Design review of a minibinder for holo-[acyl-carrier-protein] synthase

The target was holo-[acyl-carrier-protein] synthase from Bacillales.

Target sequence: MIYGIGIDIQEITQFEEILHRQQDRFLRRIFTDQELSYCSRYNSPAQHLAARWAVKEAFLKAAGTGLRGGYRLADLEVSNLPSGKPELILHGQVREDMERAGVNVYISLSHSGDYAAGQVVLWTTVSVSCPCTG

Starting binder sequence: DEEERLAEKLIALFRKLYEDGSDDTFYKILGVSQEMYDLGYRESVLKIAKEIFKTDPTPEVKFVIYRAKNAGN

The two are predicted to dock like this:
Amino acid sequence: MIYGIGIDIQEITQFEEILHRQQDRFLRRIFTDQELSYCSRYNSPAQHLAARWAVKEAFLKAAGTGLRGGYRLADLEVSNLPSGKPELILHGQVREDMERAGVNVYISLSHSGDYAAGQVVLWTTVSVSCPCTG
Amino acid sequence: DEEERLAEKLIALFRKLYEDGSDDTFYKILGVSQEMYDLGYRESVLKIAKEIFKTDPTPEVKFVIYRAKNAGN
């Protein structure tokens, strides 16, 4: 059953203004080294990073706790399978919470023109509201 | 009131971020800002972050402004 759904749209130009300062310390607060490395191979990394940020925001919306739950953005890692298909790898507390809830994460992302988008579907095969004692 | 309490907390966290630059302080700022968005205090977050930006124009502060501008969507 669907545990949560989130979507987020980001304006690439505004996000690029943040990246323009070349603040690697700031970027590593949001993105993993793998995410930064993957995106840097493109001529315009901003649209690829904006899409990954949109996925992280979409996840927070889908989970419902947002950043109030103490999740770290770098613990929401977008990675690409050998096929090129993107997936979301969870680390730290967010990984433990989703595993405990029996939740699987599915994502999609894209960019076009001035915008990047991320979508997250959280899926579970178990009830999360009241685990039965029997 | 609750808006003023959260605003004072946010300001104190920005001052701490200026001093220590820590990941923990940055995430606390994002968390308090999110709580303020959820309670309808988005304009307070914008006002505070823009004022802080005048004296501390870092990407962290700019990011808070960016998120606050998009928080109603």

All structures and outcomes described here were computed, and none has been checked by experiment.

In trial 1, the loop mutation S22W in the binder was predicted to weaken binding to the target. Ser22 had only grazed target Arg29, whereas tryptophan lay against target Arg25 and Arg29 and made a backbone hydrogen bond to the latter. Binder Gly21 lost its own backbone bond to Arg29, however, and binder Glu60 lost its packing there, which may have outweighed the gain. The starting design remained the running best.

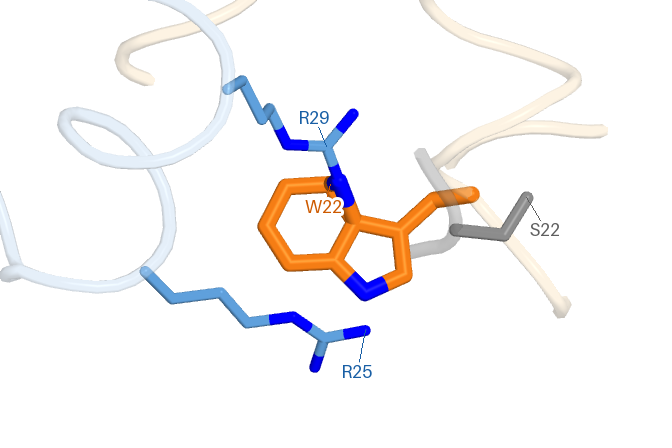
S22W beside target Arg25 and Arg29, with the old side chain in gray, the new one in orange and target residues in blue. Here and below, any dashes link polar atoms that lie close in one sampled model; the text counts only contacts that most of the models share.

With G21D in trial 2, the binder's modelled hold on the target tightened. Glycine in this loop had offered only a backbone hydrogen bond to target Arg29. Aspartate formed salt bridges and backbone bonds with both Arg25 and Arg29, suggesting that negative charge suited this basic patch. Binder Ser22 also gained a backbone bond to Arg29 and binder Phe26 reached target Ile30, though binder Phe63 left target Ile18. G21D was carried forward.

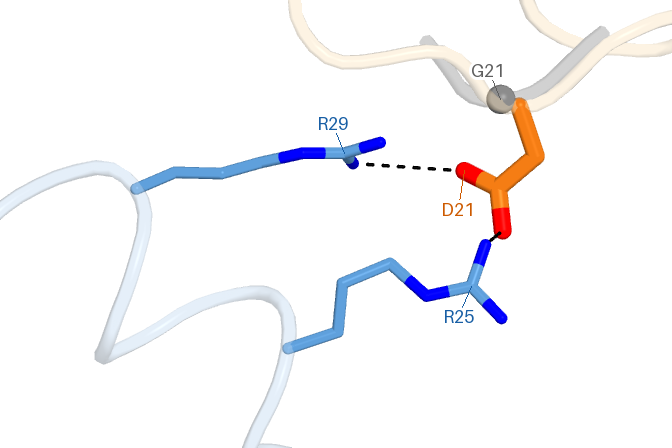
G21D with target Arg25 and Arg29.

The model indicated that E60D, in helix 4, left the interface about as strong in trial 3. The shorter acid kept the salt bridge to target Arg29 but no longer rested on target Phe26. That packing seemed dispensable while the charge pair survived. The running best kept Glu60.

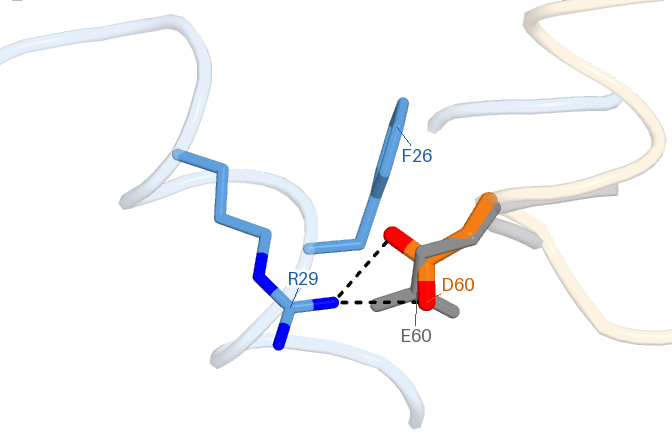
E60D near target Phe26 and Arg29.

In trial 4, the paired binder mutations D23K and R67S were predicted to weaken binding greatly. Asp23 in helix 2 had formed a salt bridge with target Arg29, while Arg67 in helix 4 had paired with target Glu57 and leaned on target Trp53. The variant could not be placed reliably on the target, so its contacts were unknown. Removing both charge pairs was a plausible cause, but neither mutation could be blamed alone. Both were dropped.

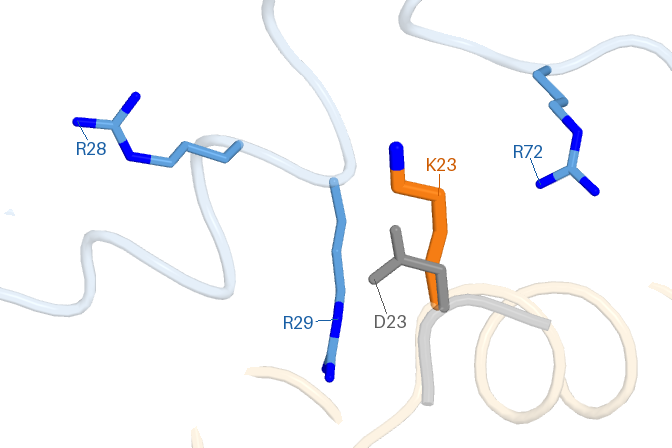
D23K with target Arg28, Arg29 and Arg72.

With K62Q in trial 5, the binder's predicted hold was essentially unchanged. Lys62 in helix 4 had touched target Glu17 while sitting near the like charge of target Arg21. Glutamine hydrogen-bonded to that arginine and packed against target Ile18, and binder Tyr27 gained contact with target Leu67. These favorable-looking changes brought no clear benefit, and Lys62 stayed.

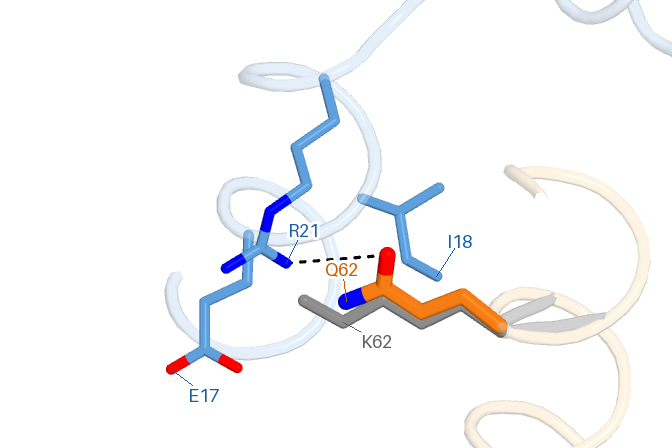
K62Q among target Glu17, Ile18 and Arg21.

In trial 6, the model found that R67E weakened the interface. Reversing this helix 4 charge replaced the salt bridge to target Glu57 with an acid facing an acid and removed the packing against target Trp53. Binder Phe63 also lost target Ile30, and binder Tyr66 lost target Ile18 and its hydrogen bond to target Gln10, so the disturbance apparently spread along the helix. Arg67 was retained.

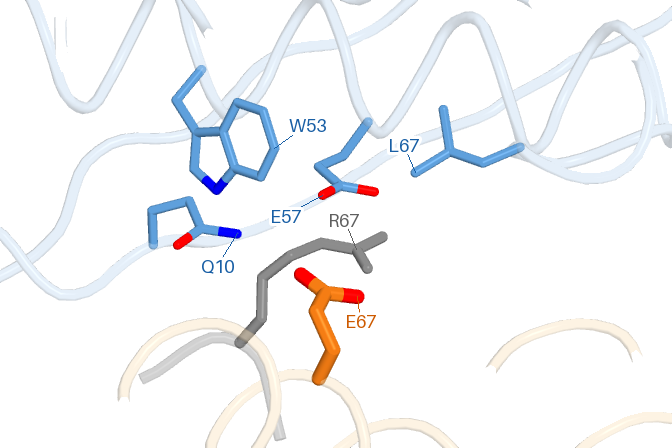
R67E with target Gln10, Trp53, Glu57 and Leu67.

The combined binder mutations Y27M and E60K, in trial 7, were predicted to weaken binding severely. Tyr27 in helix 2 had hydrogen-bonded to the backbone of target Arg29 and rested on target Arg72. Methionine, which lacks the hydroxyl, lay against target Leu60, Tyr71 and Leu73 in a shifted pose. Binder Lys60 put positive charge beside Arg29 in place of a salt bridge, and the binder loop lost backbone bonds to target Arg25 and Arg29. Either mutation could have been responsible, and neither was kept.

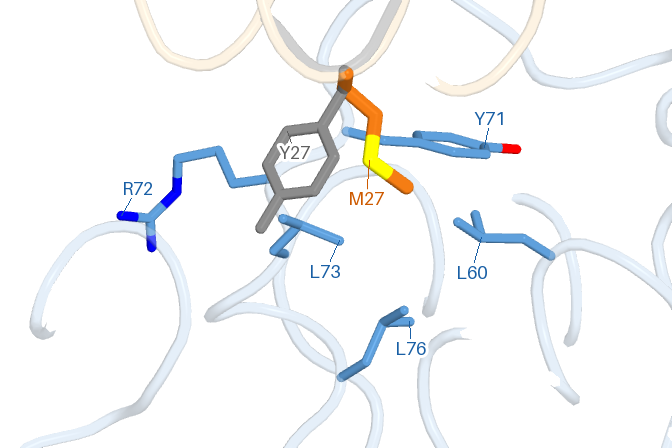
Y27M near target Leu60, Tyr71, Arg72 and Leu73, with the old binder laid onto the new pose.

With Y66Q in trial 8, the computed hold on the target stayed about the same. Tyr66 in helix 4 had hydrogen-bonded to target Gln10 and spread across Gln14, Phe15, Ile18 and Trp53, whereas glutamine merely brushed Gln14. The ring apparently contributed less than its broad footprint suggested. The running best kept tyrosine.

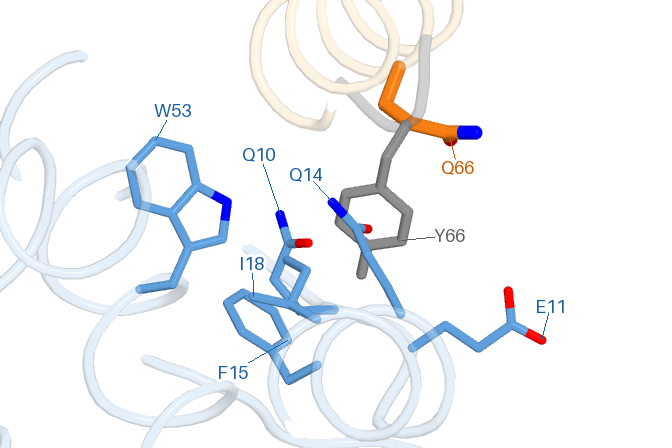
Y66Q with target Gln10, Gln14, Phe15, Ile18 and Trp53.

According to the model, P59A strengthened the interface in trial 9. Proline in helix 4 had touched target Phe26, and alanine kept that contact while adding target Gln23. So small a change in contacts did not fully explain the gain; a small residue free of proline's backbone constraint may have let the helix settle better. P59A joined G21D in the running best.

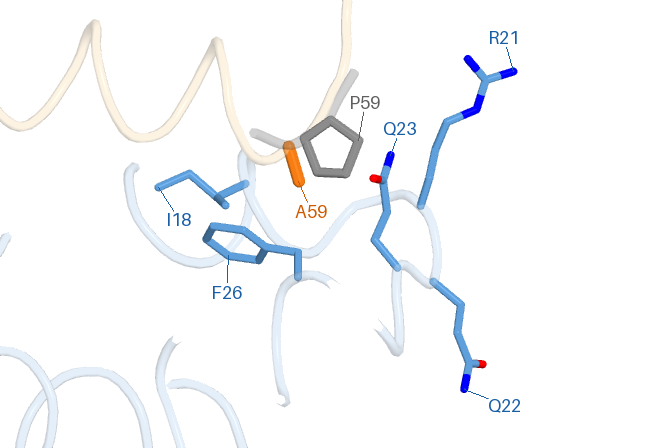
P59A near target Arg21, Gln22, Gln23 and Phe26.

In trial 10, the helix 4 mutations A59I and R67K were predicted to weaken binding sharply. Isoleucine traded target Gln23 for Ile18 while staying on target Phe26. Lysine preserved the salt bridge with target Glu57 and touched Trp53, but binder Phe63 lost target Leu73. The contacts did not account for so large a drop, and extra bulk at 59 could not be separated from the altered charged group at 67. The pair was discarded.

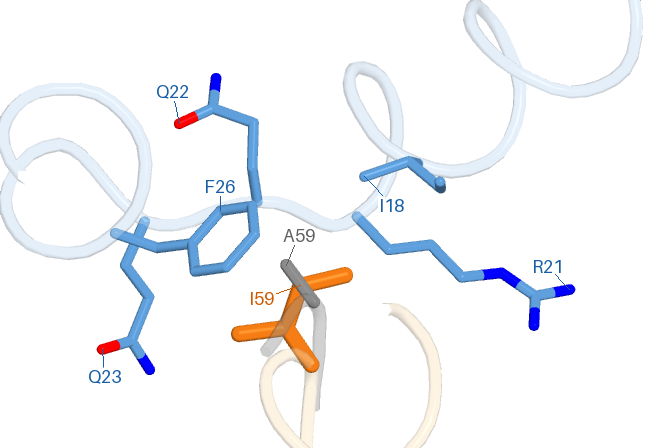
A59I with target Ile18, Gln23 and Phe26.

With D21R in trial 11, the binder's predicted hold loosened greatly. The loop kept its backbone bond to target Arg29 but gave up the salt bridges to target Arg25 and Arg29, along with its other contacts to Arg25. Binder Phe26 also slipped off target Ile30. A positive side chain was probably unwelcome beside these arginines, and Asp21 stayed.

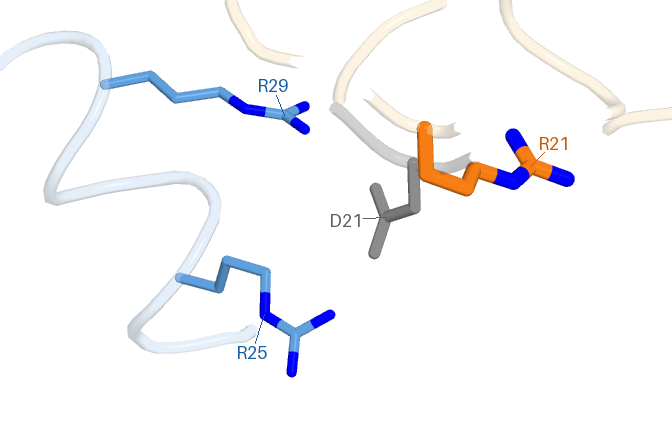
D21R beside target Arg25 and Arg29.

The model showed F63E weakening the interface by a large margin in trial 12. From helix 4, Phe63 had nestled among target Ile18, Phe26, Ile30, Trp53 and Leu73. Glutamate retained only Phe26 and Trp53 from that group and approached the like charge of target Glu57. A new hydrogen bond to target Gln14 presumably could not repay the cost of putting an acid in a hydrophobic pocket. The mutation was rejected.

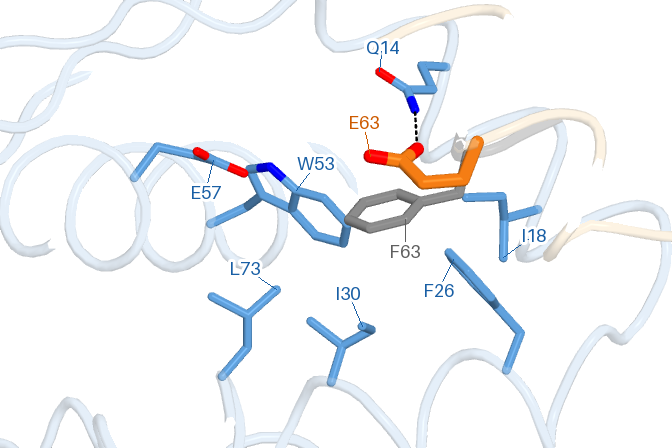
F63E among target Gln14, Ile18, Phe26, Ile30, Trp53, Glu57 and Leu73.

In trial 13, the loop mutation D21H in the binder was predicted to weaken binding. Histidine still lay against target Arg25 and kept the backbone bond to Arg29, but formed neither salt bridge. This mostly neutral residue cost less than arginine had, consistent with charge being what mattered at position 21. The running best was unchanged.

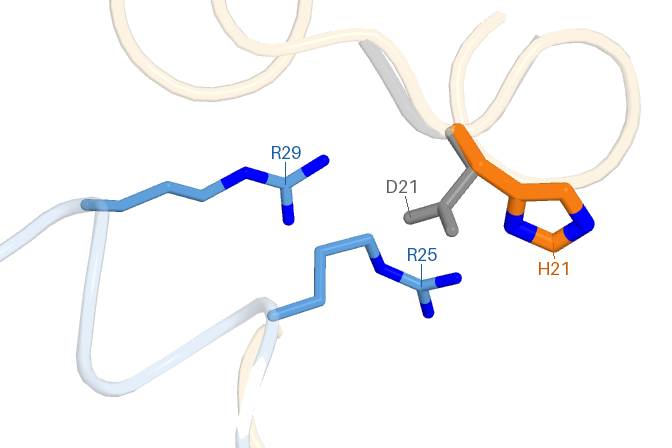
D21H with target Arg25 and Arg29.

With Q34R and E60Y in trial 14, the modelled hold became far looser. Gln34 in helix 2 had rested on target Arg68; arginine found no stable partner, and binder Asp38 lost its salt bridge to Arg68. Tyr60 hydrogen-bonded to target Arg29 and the backbone of target Phe26, but could not supply glutamate's charge. Salt bridges were thus lost at separate sites, with each mutation's share unresolved. Neither was adopted.

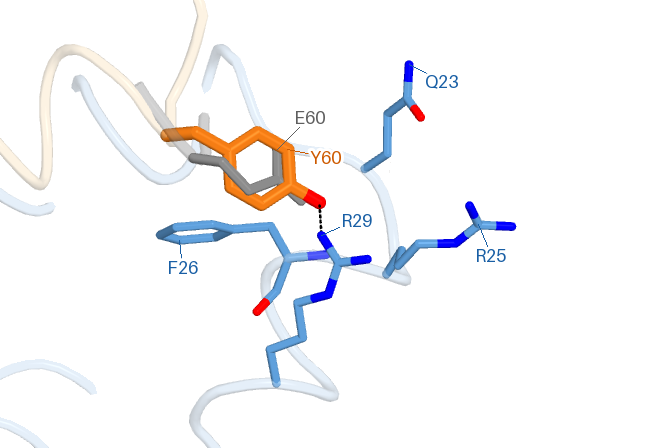
E60Y near target Gln23, Arg25, Phe26 and Arg29.

In trial 15, the model indicated that R67A weakened the interface severely. Alanine made no lasting contact with the target, so the salt bridge to Glu57 vanished, and binder Phe63 lost target Leu73. Together with R67E, this pointed to the value of that charge pair. The contacts did not explain why alanine cost more than glutamate, although the two were made on different running bests. Arg67 remained.

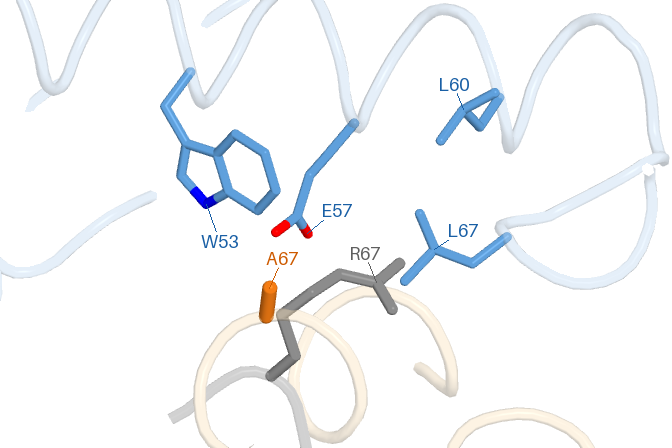
R67A with target Trp53, Glu57, Leu60 and Leu67.

The helix 2 mutation Q34K, in trial 16, was predicted to weaken binding to the target. Like arginine before it, lysine gave up the contact with target Arg68, and the salt bridge from binder Asp38 to that residue broke. Binder Phe63 again lost target Leu73. Repulsion from Arg68 would fit both basic substitutions, and Gln34 was kept.

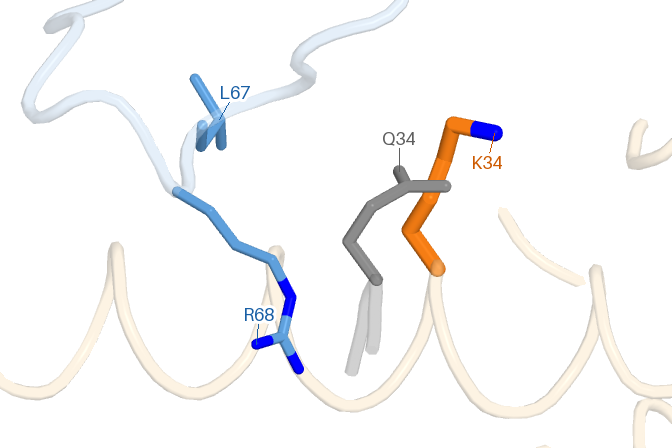
Q34K beside target Leu67 and Arg68.

With A59F in trial 17, the binder's computed hold loosened. The ring kept alanine's contacts with target Gln23 and Phe26 and added Glu17, Ile18 and Arg21, but binder Lys62 and Tyr66 both lost their packing against Ile18. The larger side chain seemed to gain surface at its neighbors' expense, so Ala59 stayed.

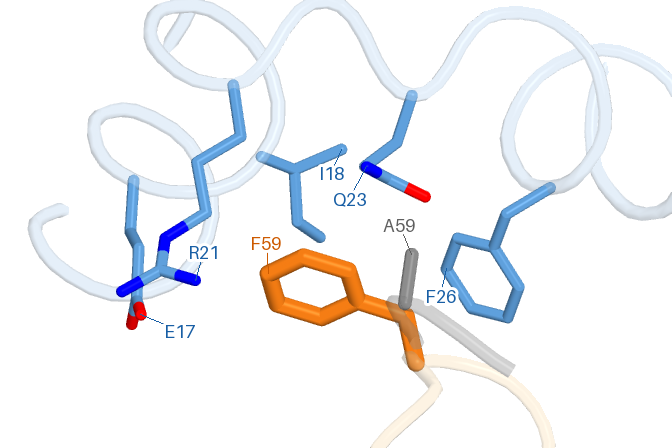
A59F among target Glu17, Ile18, Arg21, Gln23 and Phe26.

In trial 18, the model found that F63N greatly weakened the interface. The smaller, polar asparagine still touched target Phe26 and Trp53 but lost phenylalanine's contacts with target Ile18, Ile30 and Leu73. Binder Lys62 and Tyr66 also came away from Ile18, and Tyr66 from target Gln14. Since a neutral residue, like the acid before it, carried a heavy cost, the pocket probably needed a large hydrophobic side chain. The running best kept Phe63.

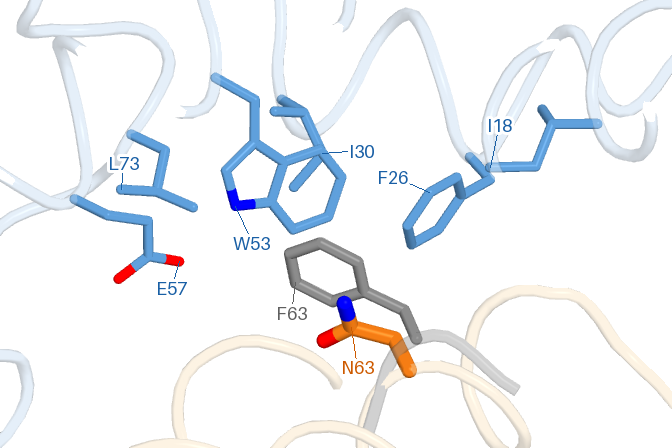
F63N among target Ile18, Phe26, Ile30, Trp53, Glu57 and Leu73.

In trial 19, the binder mutations L17F and Y66L were together predicted to strengthen binding to the target. Leu17 in helix 1 had scarcely reached target Arg29, whereas phenylalanine packed against it, as binder Glu60 now did too. Leu66 in helix 4 kept target Gln14 and Ile18, gave up tyrosine's hydrogen bond to target Glu17 and gained Trp53. An aromatic face can suit an arginine, and leucine can suit a hydrophobic rim, but neither mutation was tried alone. Both were carried forward.

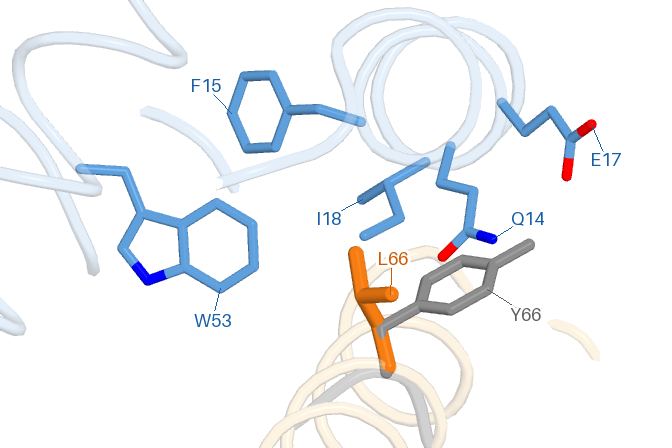
Y66L with target Gln14, Glu17, Ile18 and Trp53.

The best design overall combined L17F, G21D, P59A and Y66L. It was predicted to bind far better than the starting design, and its interface was modelled with confidence.

Final binder sequence: DEEERLAEKLIALFRKFYEDDSDDTFYKILGVSQEMYDLGYRESVLKIAKEIFKTDPTAEVKFVILRAKNAGN

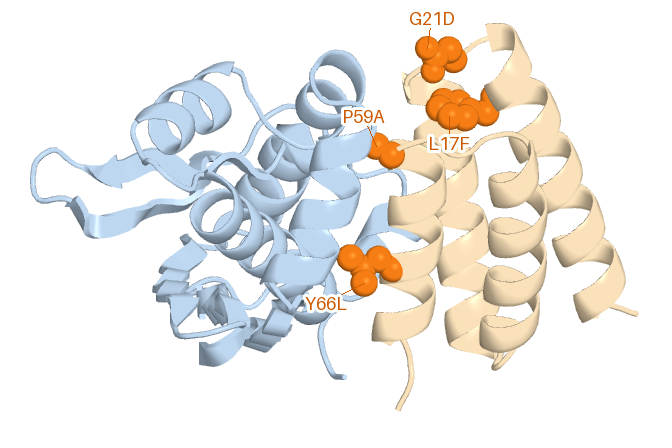
The whole final complex, with the target in pale blue, the binder in pale orange and side chains that differ from the start as orange spheres.

The predictions favored a binder that met the target's arginines with acids: Asp21 at target Arg25 and Arg29, Asp23 and Glu60 at Arg29, Asp24 at Arg72 and Asp38 at Arg68. The evidence was clearest at position 21, while position 60 accepted either acid and positions 24 and 38 were never varied. They also favored binder Phe63 in the hydrophobic pocket around target Phe26 and Trp53, Arg67 opposite target Glu57, a small alanine at 59 and neutral Gln34 beside target Arg68. Position 66 was tolerant, and support for binder Phe17, Asp23, Tyr27 and Leu66 came only from paired mutations.

The changes to avoid, on these predictions, were positive charge near target Arg25, Arg29 or Arg68, polar side chains at binder position 63, loss of the arginine at 67, and bulky rings at 22 or 59 that added contacts of their own while displacing those of their neighbors.